Target, the bacterial heat shock protein HspQ: MDETKTKFKIGQIIKHKLFDYTGVIFDIDPVYEGTEEWYEKMAQTKPPKDSPWCHVLVGDDDKTTYVAEKNIEEVLNPKPIKHPMVEYIFEEFDGKEYQLKFKAN

Starting binder, a nanobody (VHH): QVQLVESGGGLVQSGDSLRLSCTASGRTSGLGLTGWYRQAPGKRRELVADIYSDGTIVYADSVKGRFTISRDNTKDTVYLQMNSLKPEDTAVYYCNAQELAETPMYWGKGTQVTVSS

The site on HspQ combines a helical stretch bearing Glu37, Trp38, Lys41 and Met42 with a neighbouring surface that includes His16, Phe19, Tyr21, Asn71 and the segment from Lys63 to Ala68. The binder's CDR1 and CDR2 loops face the helix, while CDR3 reaches across both regions. Numbering is sequential along each chain, without an antibody numbering scheme. All structures and binding outcomes here are computed rather than measured. Each trial makes replacements in the working design, the best binder so far.

## Trial 1: Glu102 and Met105

Changing glutamate 102 to alanine and methionine 105 to leucine, both in CDR3, seems to hurt predicted binding severely. Glu102 ordinarily hydrogen-bonds to target His16, Asn71 and the Ala68 backbone, while Met105 pairs backbone to backbone with target Thr64. The variant has no reliable pose. Losing the carboxylate is the likelier cause, since leucine retains the backbone groups, but the pair cannot be separated.

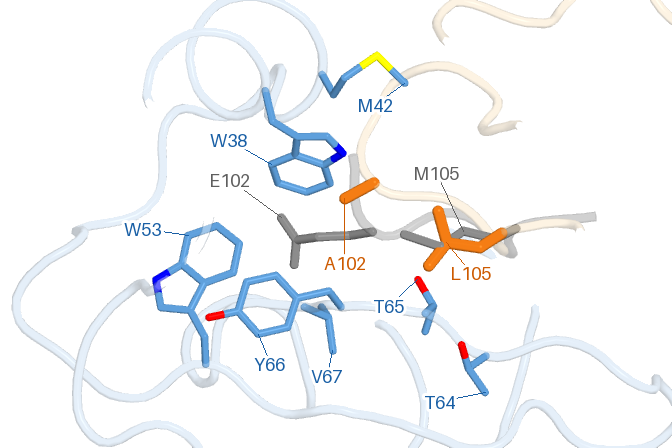
Glutamate 102 to alanine and methionine 105 to leucine near target Trp53, Thr64 and Val67, with old side chains gray, new ones orange and target residues blue. In every panel, a dashed line is a polar contact in that particular model; the description keeps to bonds found in a majority of the models.

## Trial 2: Glu99 and Pro104

Predicted binding after changing glutamate 99 to arginine and proline 104 to serine is about the same, and neither is kept. Either residue at 99 only grazes target Met42. Serine gives up proline's packing on target Tyr21 and Val58 but hydrogen-bonds to Lys63. Elsewhere, binder Glu102 gains a salt bridge to that lysine, and binder Thr56 loses its hydrogen bond to target Lys41. Gains and losses may roughly cancel.

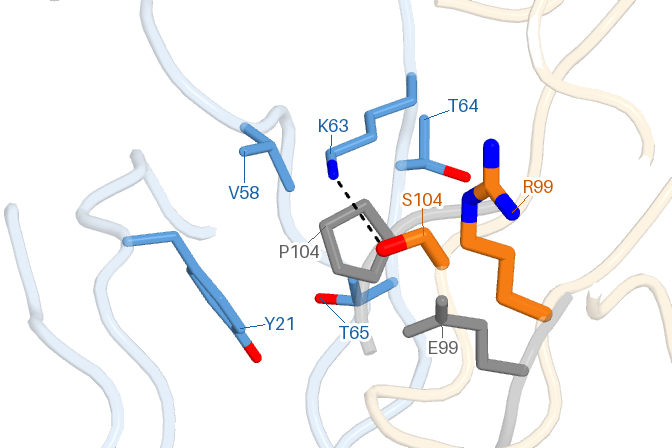
Proline 104 to serine and glutamate 99 to arginine, with target Tyr21, Val58 and Lys63.

## Trial 3: Tyr52 and Thr103

With tyrosine 52 to methionine and threonine 103 to isoleucine, predicted binding deteriorates sharply relative to the working design. The CDR2 tyrosine lies against target Glu37, Trp38, Lys41 and Met42, a broad patch suited to a flat ring. Thr103 packs on target Phe19 and hydrogen-bonds through its backbone to Thr65. No dependable complex emerges, and either replacement could be responsible.

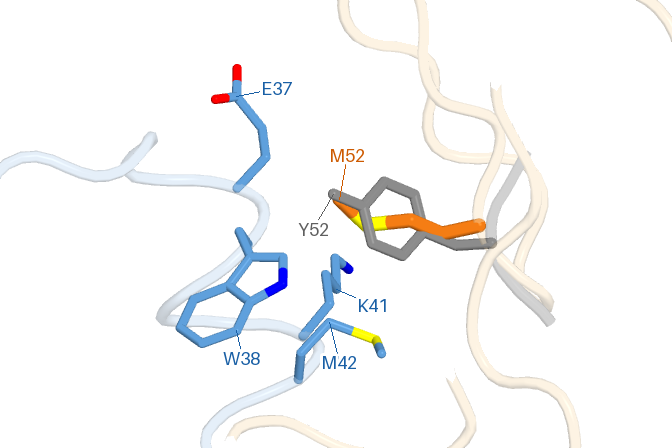
Tyrosine 52 to methionine, with target Glu37, Trp38, Lys41 and Met42.

## Trial 4: Asp54 and Thr103

Changing aspartate 54 to isoleucine and threonine 103 to valine appears very damaging to predicted binding. Isoleucine cannot maintain the CDR2 aspartate's salt bridge with target Lys41. Valine preserves threonine's shape beside target Phe19 but lacks its hydroxyl. The variant cannot be placed with confidence, so the cost of each loss is unknown.

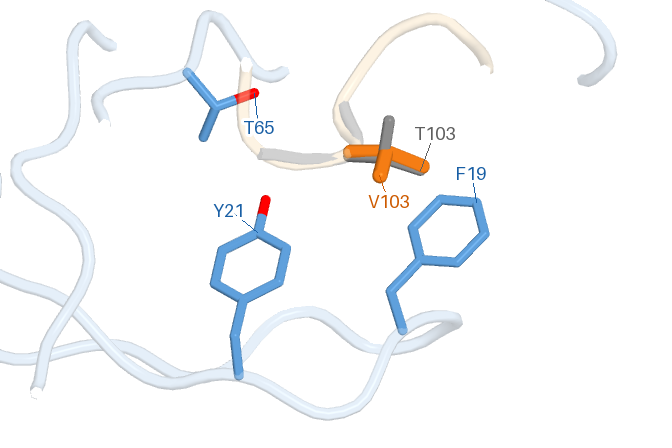
Threonine 103 to valine, with target Phe19, Tyr21 and Thr65.

## Trial 5: Thr103

Binding after threonine 103 to aspartate is predicted to be far weaker, with no trustworthy pose. Aspartate lacks threonine's methyl group and would bring a charge against target Phe19. Since isoleucine and valine also appear in unfavourable pairs, this position may need threonine's combination of branching and neutral polarity.

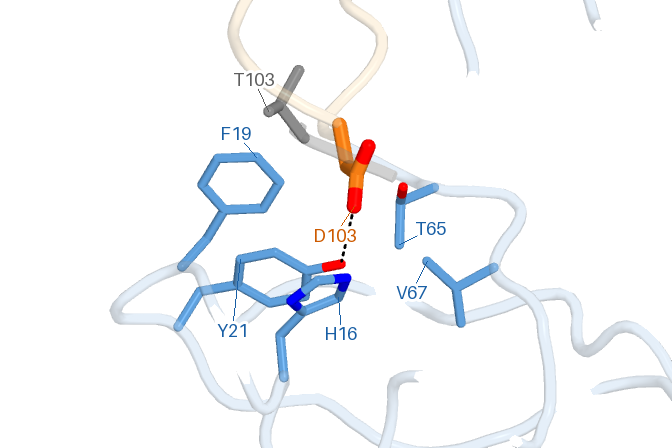
Threonine 103 to aspartate, with target His16, Phe19, Tyr21 and Thr65.

## Trial 6: Asp54 and Pro104

With aspartate 54 to tryptophan and proline 104 to leucine, predicted binding falls steeply. The first removes the charge that pairs with target Lys41, and the second puts a larger, more flexible residue where proline meets target Tyr21, Val58 and Lys63. Without a credible pose, neither can be singled out.

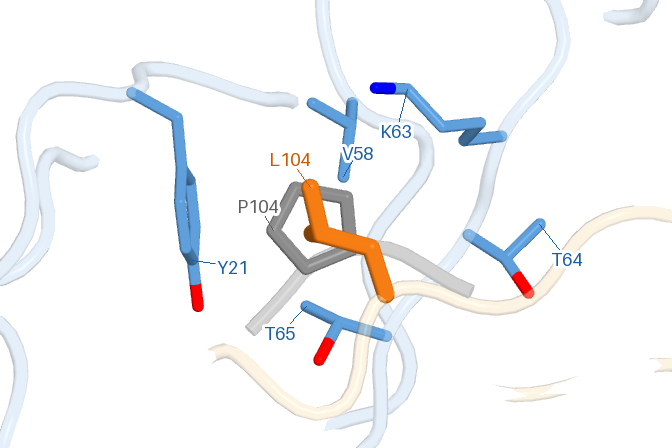
Proline 104 to leucine, with target Tyr21, Val58 and Lys63.

## Trial 7: Glu102

Changing glutamate 102 to isoleucine seems to hurt predicted binding badly, leaving no well-defined complex. Glutamate packs on target Trp53 and Val67, but its tip bonds to polar groups on His16, Asn71 and Ala68. A branched hydrocarbon cannot make those bonds, which suggests that hydrophobic packing is insufficient here.

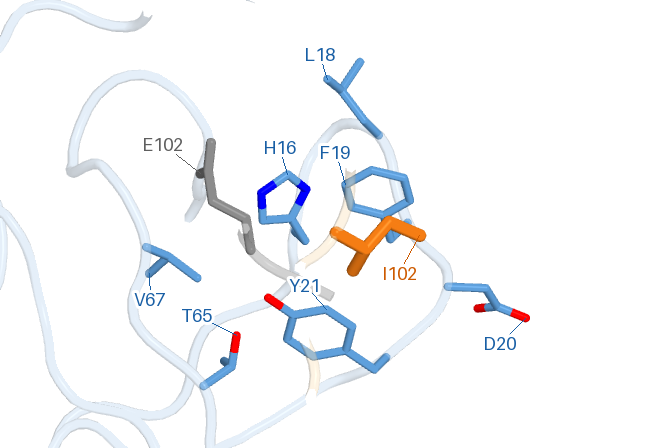
Glutamate 102 to isoleucine, laid onto the earlier design's pose, with target His16, Phe19, Tyr21 and Val67.

## Trial 8: Leu33 and Gln98

Predicted binding after leucine 33 to glutamine and glutamine 98 to arginine is much weaker. Leu33 in CDR1 and Gln98 in CDR3 both rest on target Met42, and Gln98 also hydrogen-bonds to Trp38. Added polarity and charge may suit this largely nonpolar patch poorly, although the pose is too uncertain to show it.

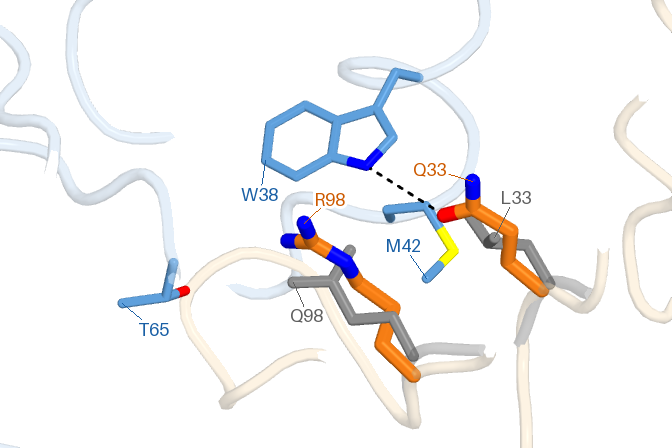
Glutamine 98 to arginine and leucine 33 to glutamine, with target Trp38 and Met42.

## Trial 9: Leu33 and Ile57

With leucine 33 to valine and isoleucine 57 to leucine, predicted binding improves, and both enter the working design. Valine packs on target Met42 as leucine does, while position 57 in CDR2 makes no lasting target contact in either form. The contacts do not explain the gain, and neither replacement can take sole credit.

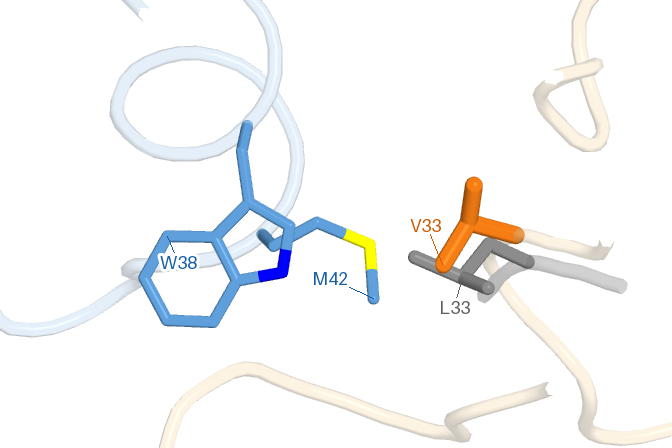
Leucine 33 to valine, with target Trp38 and Met42.

## Trial 10: Pro104 and Met105

Changing proline 104 to aspartate and methionine 105 to aspartate appears to cost a great deal of predicted binding. In the working design, proline packs on target Tyr21, Val58 and Lys63, and methionine on Thr64 and Thr65. No reliable pose remains. Adjacent carboxylates are probably costly to strip of water against this surface, despite the nearby lysine.

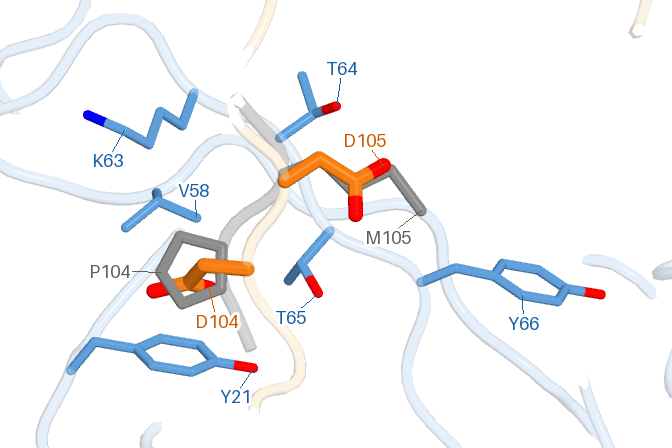
Proline 104 to aspartate and methionine 105 to aspartate, laid onto the earlier design's pose, with target Tyr21, Lys63, Thr64 and Thr65.

## Trial 11: Glu102 and Tyr106

Binding after glutamate 102 to leucine and tyrosine 106 to tryptophan is predicted to be far weaker. Leucine still touches target His16 and Phe19 but makes none of glutamate's hydrogen bonds, and binder Thr103 loses its backbone bond to target Thr65. Tryptophan packs on target Lys63 just as tyrosine does, so suspicion falls mainly on position 102.

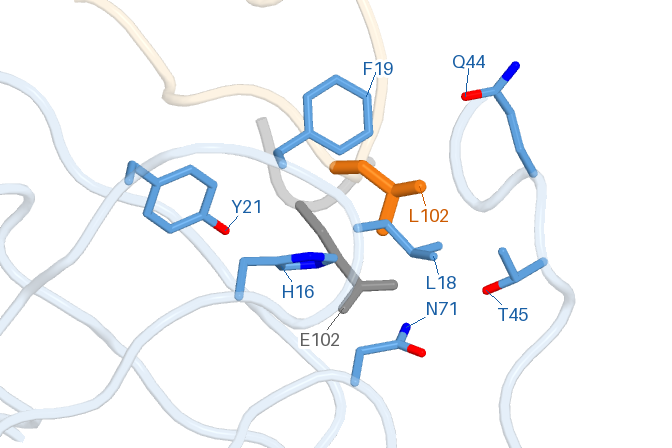
Glutamate 102 to leucine, with target His16, Phe19, Tyr21 and Asn71.

## Trial 12: Gly32

With glycine 32 to asparagine, predicted binding improves, and the replacement is carried forward. The CDR1 glycine scarcely reaches target Met42, whereas asparagine packs against it. Covering more of the methionine plausibly accounts for the gain, even though binder Glu102 no longer packs on target Trp53.

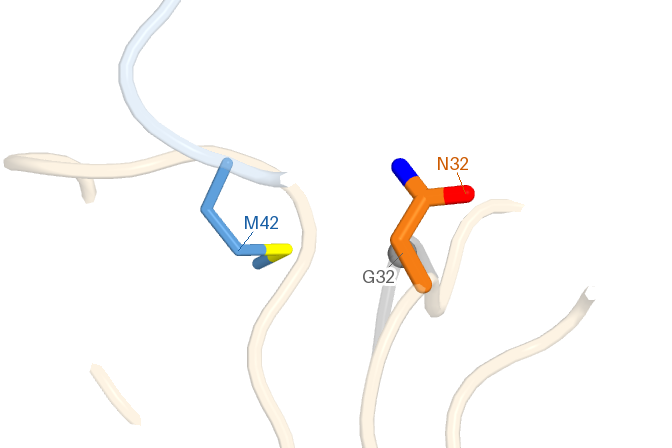
Glycine 32 to asparagine, with target Met42.

## Trial 13: Asp54

Changing aspartate 54 to threonine seems to hurt predicted binding greatly. Threonine packs on target Lys41 but cannot form the salt bridge, and binder Thr56 also loses its hydrogen bond to the lysine. That bond disappears in trial 2 without net harm, so the missing charge is the likelier explanation. This also fits the variants carrying isoleucine and tryptophan here.

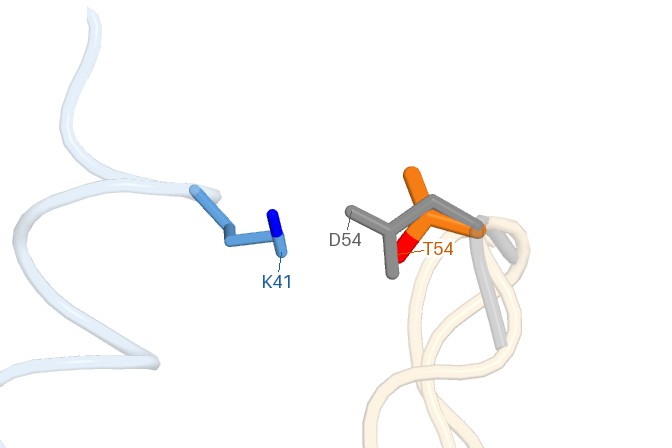
Aspartate 54 to threonine, with target Lys41.

## Trial 14: Asn32

Predicted binding after asparagine 32 to glutamate is weaker, so asparagine stays. Glutamate also packs on target Met42, but binder Glu102 loses its contact with target Phe19. A small neutral amide may be easier to accommodate beside methionine than a longer, charged side chain.

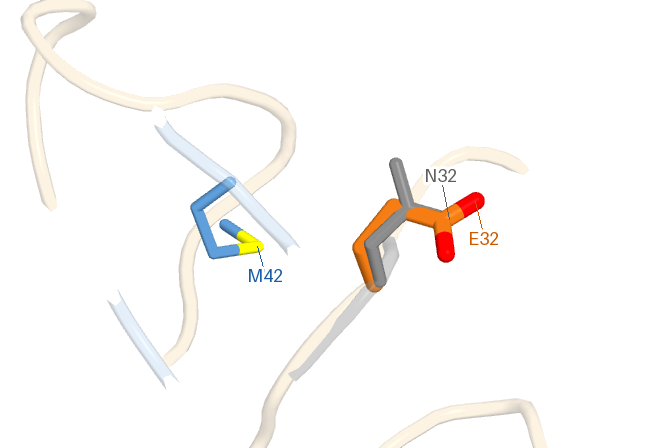
Asparagine 32 to glutamate, with target Met42.

## Trial 15: Pro104

With proline 104 to lysine, predicted binding deteriorates greatly. Lysine keeps the contacts with target Val58 and Lys63 and gains a salt bridge to Asp61, but leaves Tyr21. Serine also leaves Tyr21 in trial 2 without net cost, so that loss alone is an unconvincing explanation. A long, positive side chain beside target Lys63 may be the greater problem.

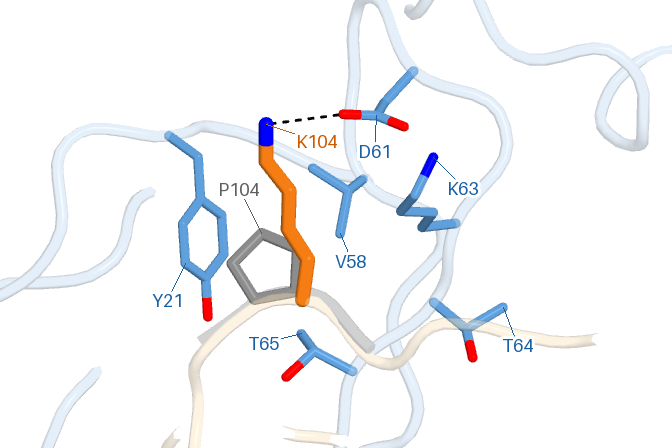
Proline 104 to lysine, with target Tyr21, Val58, Asp61 and Lys63.

## Trial 16: Glu102

Changing glutamate 102 to threonine appears to weaken predicted binding severely. Of glutamate's contacts, only the packing on target Phe19 survives. The disturbance spreads along CDR3, as Thr103 releases target Phe19 and Thr65, and Pro104 releases target Tyr21. Threonine is polar, but probably too short and lacking the charge to anchor the loop.

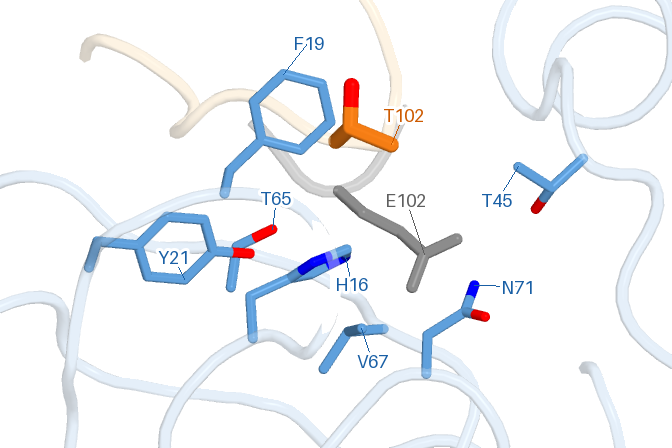
Glutamate 102 to threonine, with target His16, Phe19, Tyr21 and Asn71.

## Trial 17: Glu102

Binding after glutamate 102 to glutamine is predicted to be much weaker. Although nearly identical in size, glutamine retains only the contact with target Phe19, and binder Thr103 again loses its bond to target Thr65. The amide removes the charge and turns a hydrogen-bond acceptor into a donor, which suggests that the site needs the carboxylate itself.

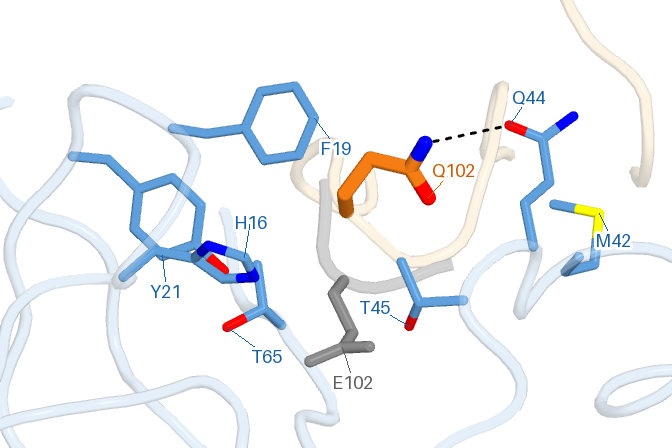
Glutamate 102 to glutamine, with target His16, Phe19, Tyr21 and Thr65.

## Trial 18: Thr56 and Glu99

With threonine 56 to proline and glutamate 99 to glycine, predicted binding declines sharply. Threonine packs on and hydrogen-bonds to target Lys41, whereas proline only brushes it and Glu37. Position 99 stays marginal, but binder Leu100 and Glu102 lose their packing on target Gln44 and Phe19, respectively. Proline may distort CDR2, or glycine may loosen CDR3.

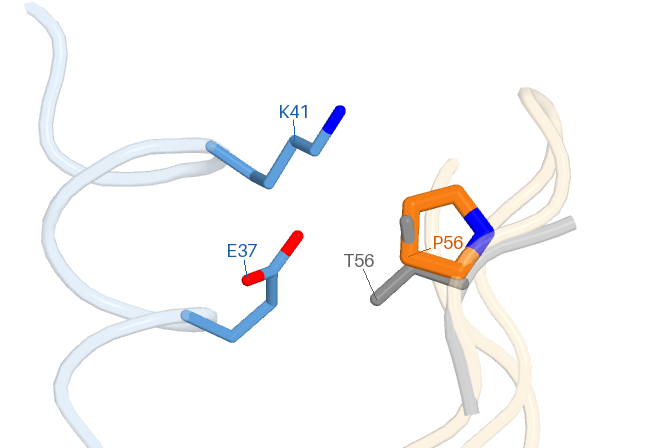
Threonine 56 to proline, with target Glu37 and Lys41.

## Trial 19: Glu102

Changing glutamate 102 to tryptophan seems to hurt predicted binding heavily, and no convincing pose is found. The bulky indole cannot reproduce glutamate's bonds to target His16, Asn71 and Ala68. Like every other replacement here, it lacks the carboxylate that apparently holds the loop in place.

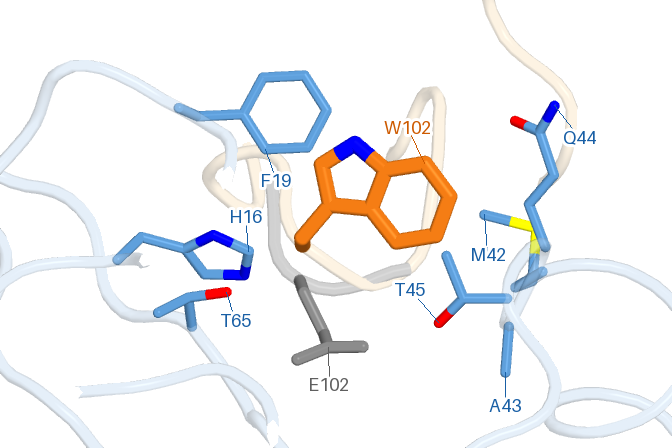
Glutamate 102 to tryptophan, with target His16, Phe19 and Thr65.

## What HspQ asks of a binder

The best design is the working design from trial 12: QVQLVESGGGLVQSGDSLRLSCTASGRTSGLNVTGWYRQAPGKRRELVADIYSDGTLVYADSVKGRFTISRDNTKDTVYLQMNSLKPEDTAVYYCNAQELAETPMYWGKGTQVTVSS

It carries glycine 32 to asparagine, leucine 33 to valine and isoleucine 57 to leucine. Its modelled interface is confident, and its predicted binding is far better than that of the starting nanobody.

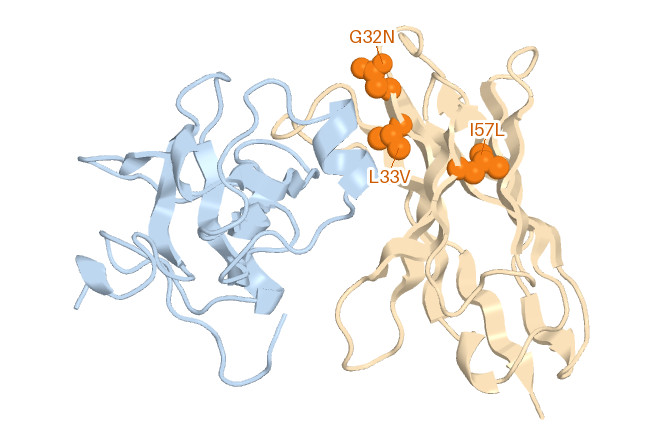
The whole final complex, with the target pale blue, the binder pale orange and side chains that differ from the start as orange spheres.

The predictions most clearly favour two acidic residues on the binder: glutamate at 102, bonding to target His16, Asn71 and the Ala68 backbone, and aspartate at 54, paired with target Lys41. They also favour threonine at 103 against target Phe19 and a compact residue at 104, where proline serves and serine appears tolerable. Around target Met42, they prefer a small neutral side chain at 32 and a nonpolar one at 33, although valine's advantage is seen only together with Leu57.

Binder Tyr52 on the helix, Thr56 at target Lys41, Gln98 at target Trp38 and Met105 along target Thr64 also carry the modelled interface, but each is varied only in a pair. The framework's Arg44 forms salt bridges with target Asp27 and Asp29 and remains untested.

The predictions argue against neutralising either acidic anchor, even with a close mimic such as glutamine at 102, and against adding charge at 32, 103 or 104. They favour preserving the polar bonds of CDR2 and CDR3 while refining the fit around target Met42.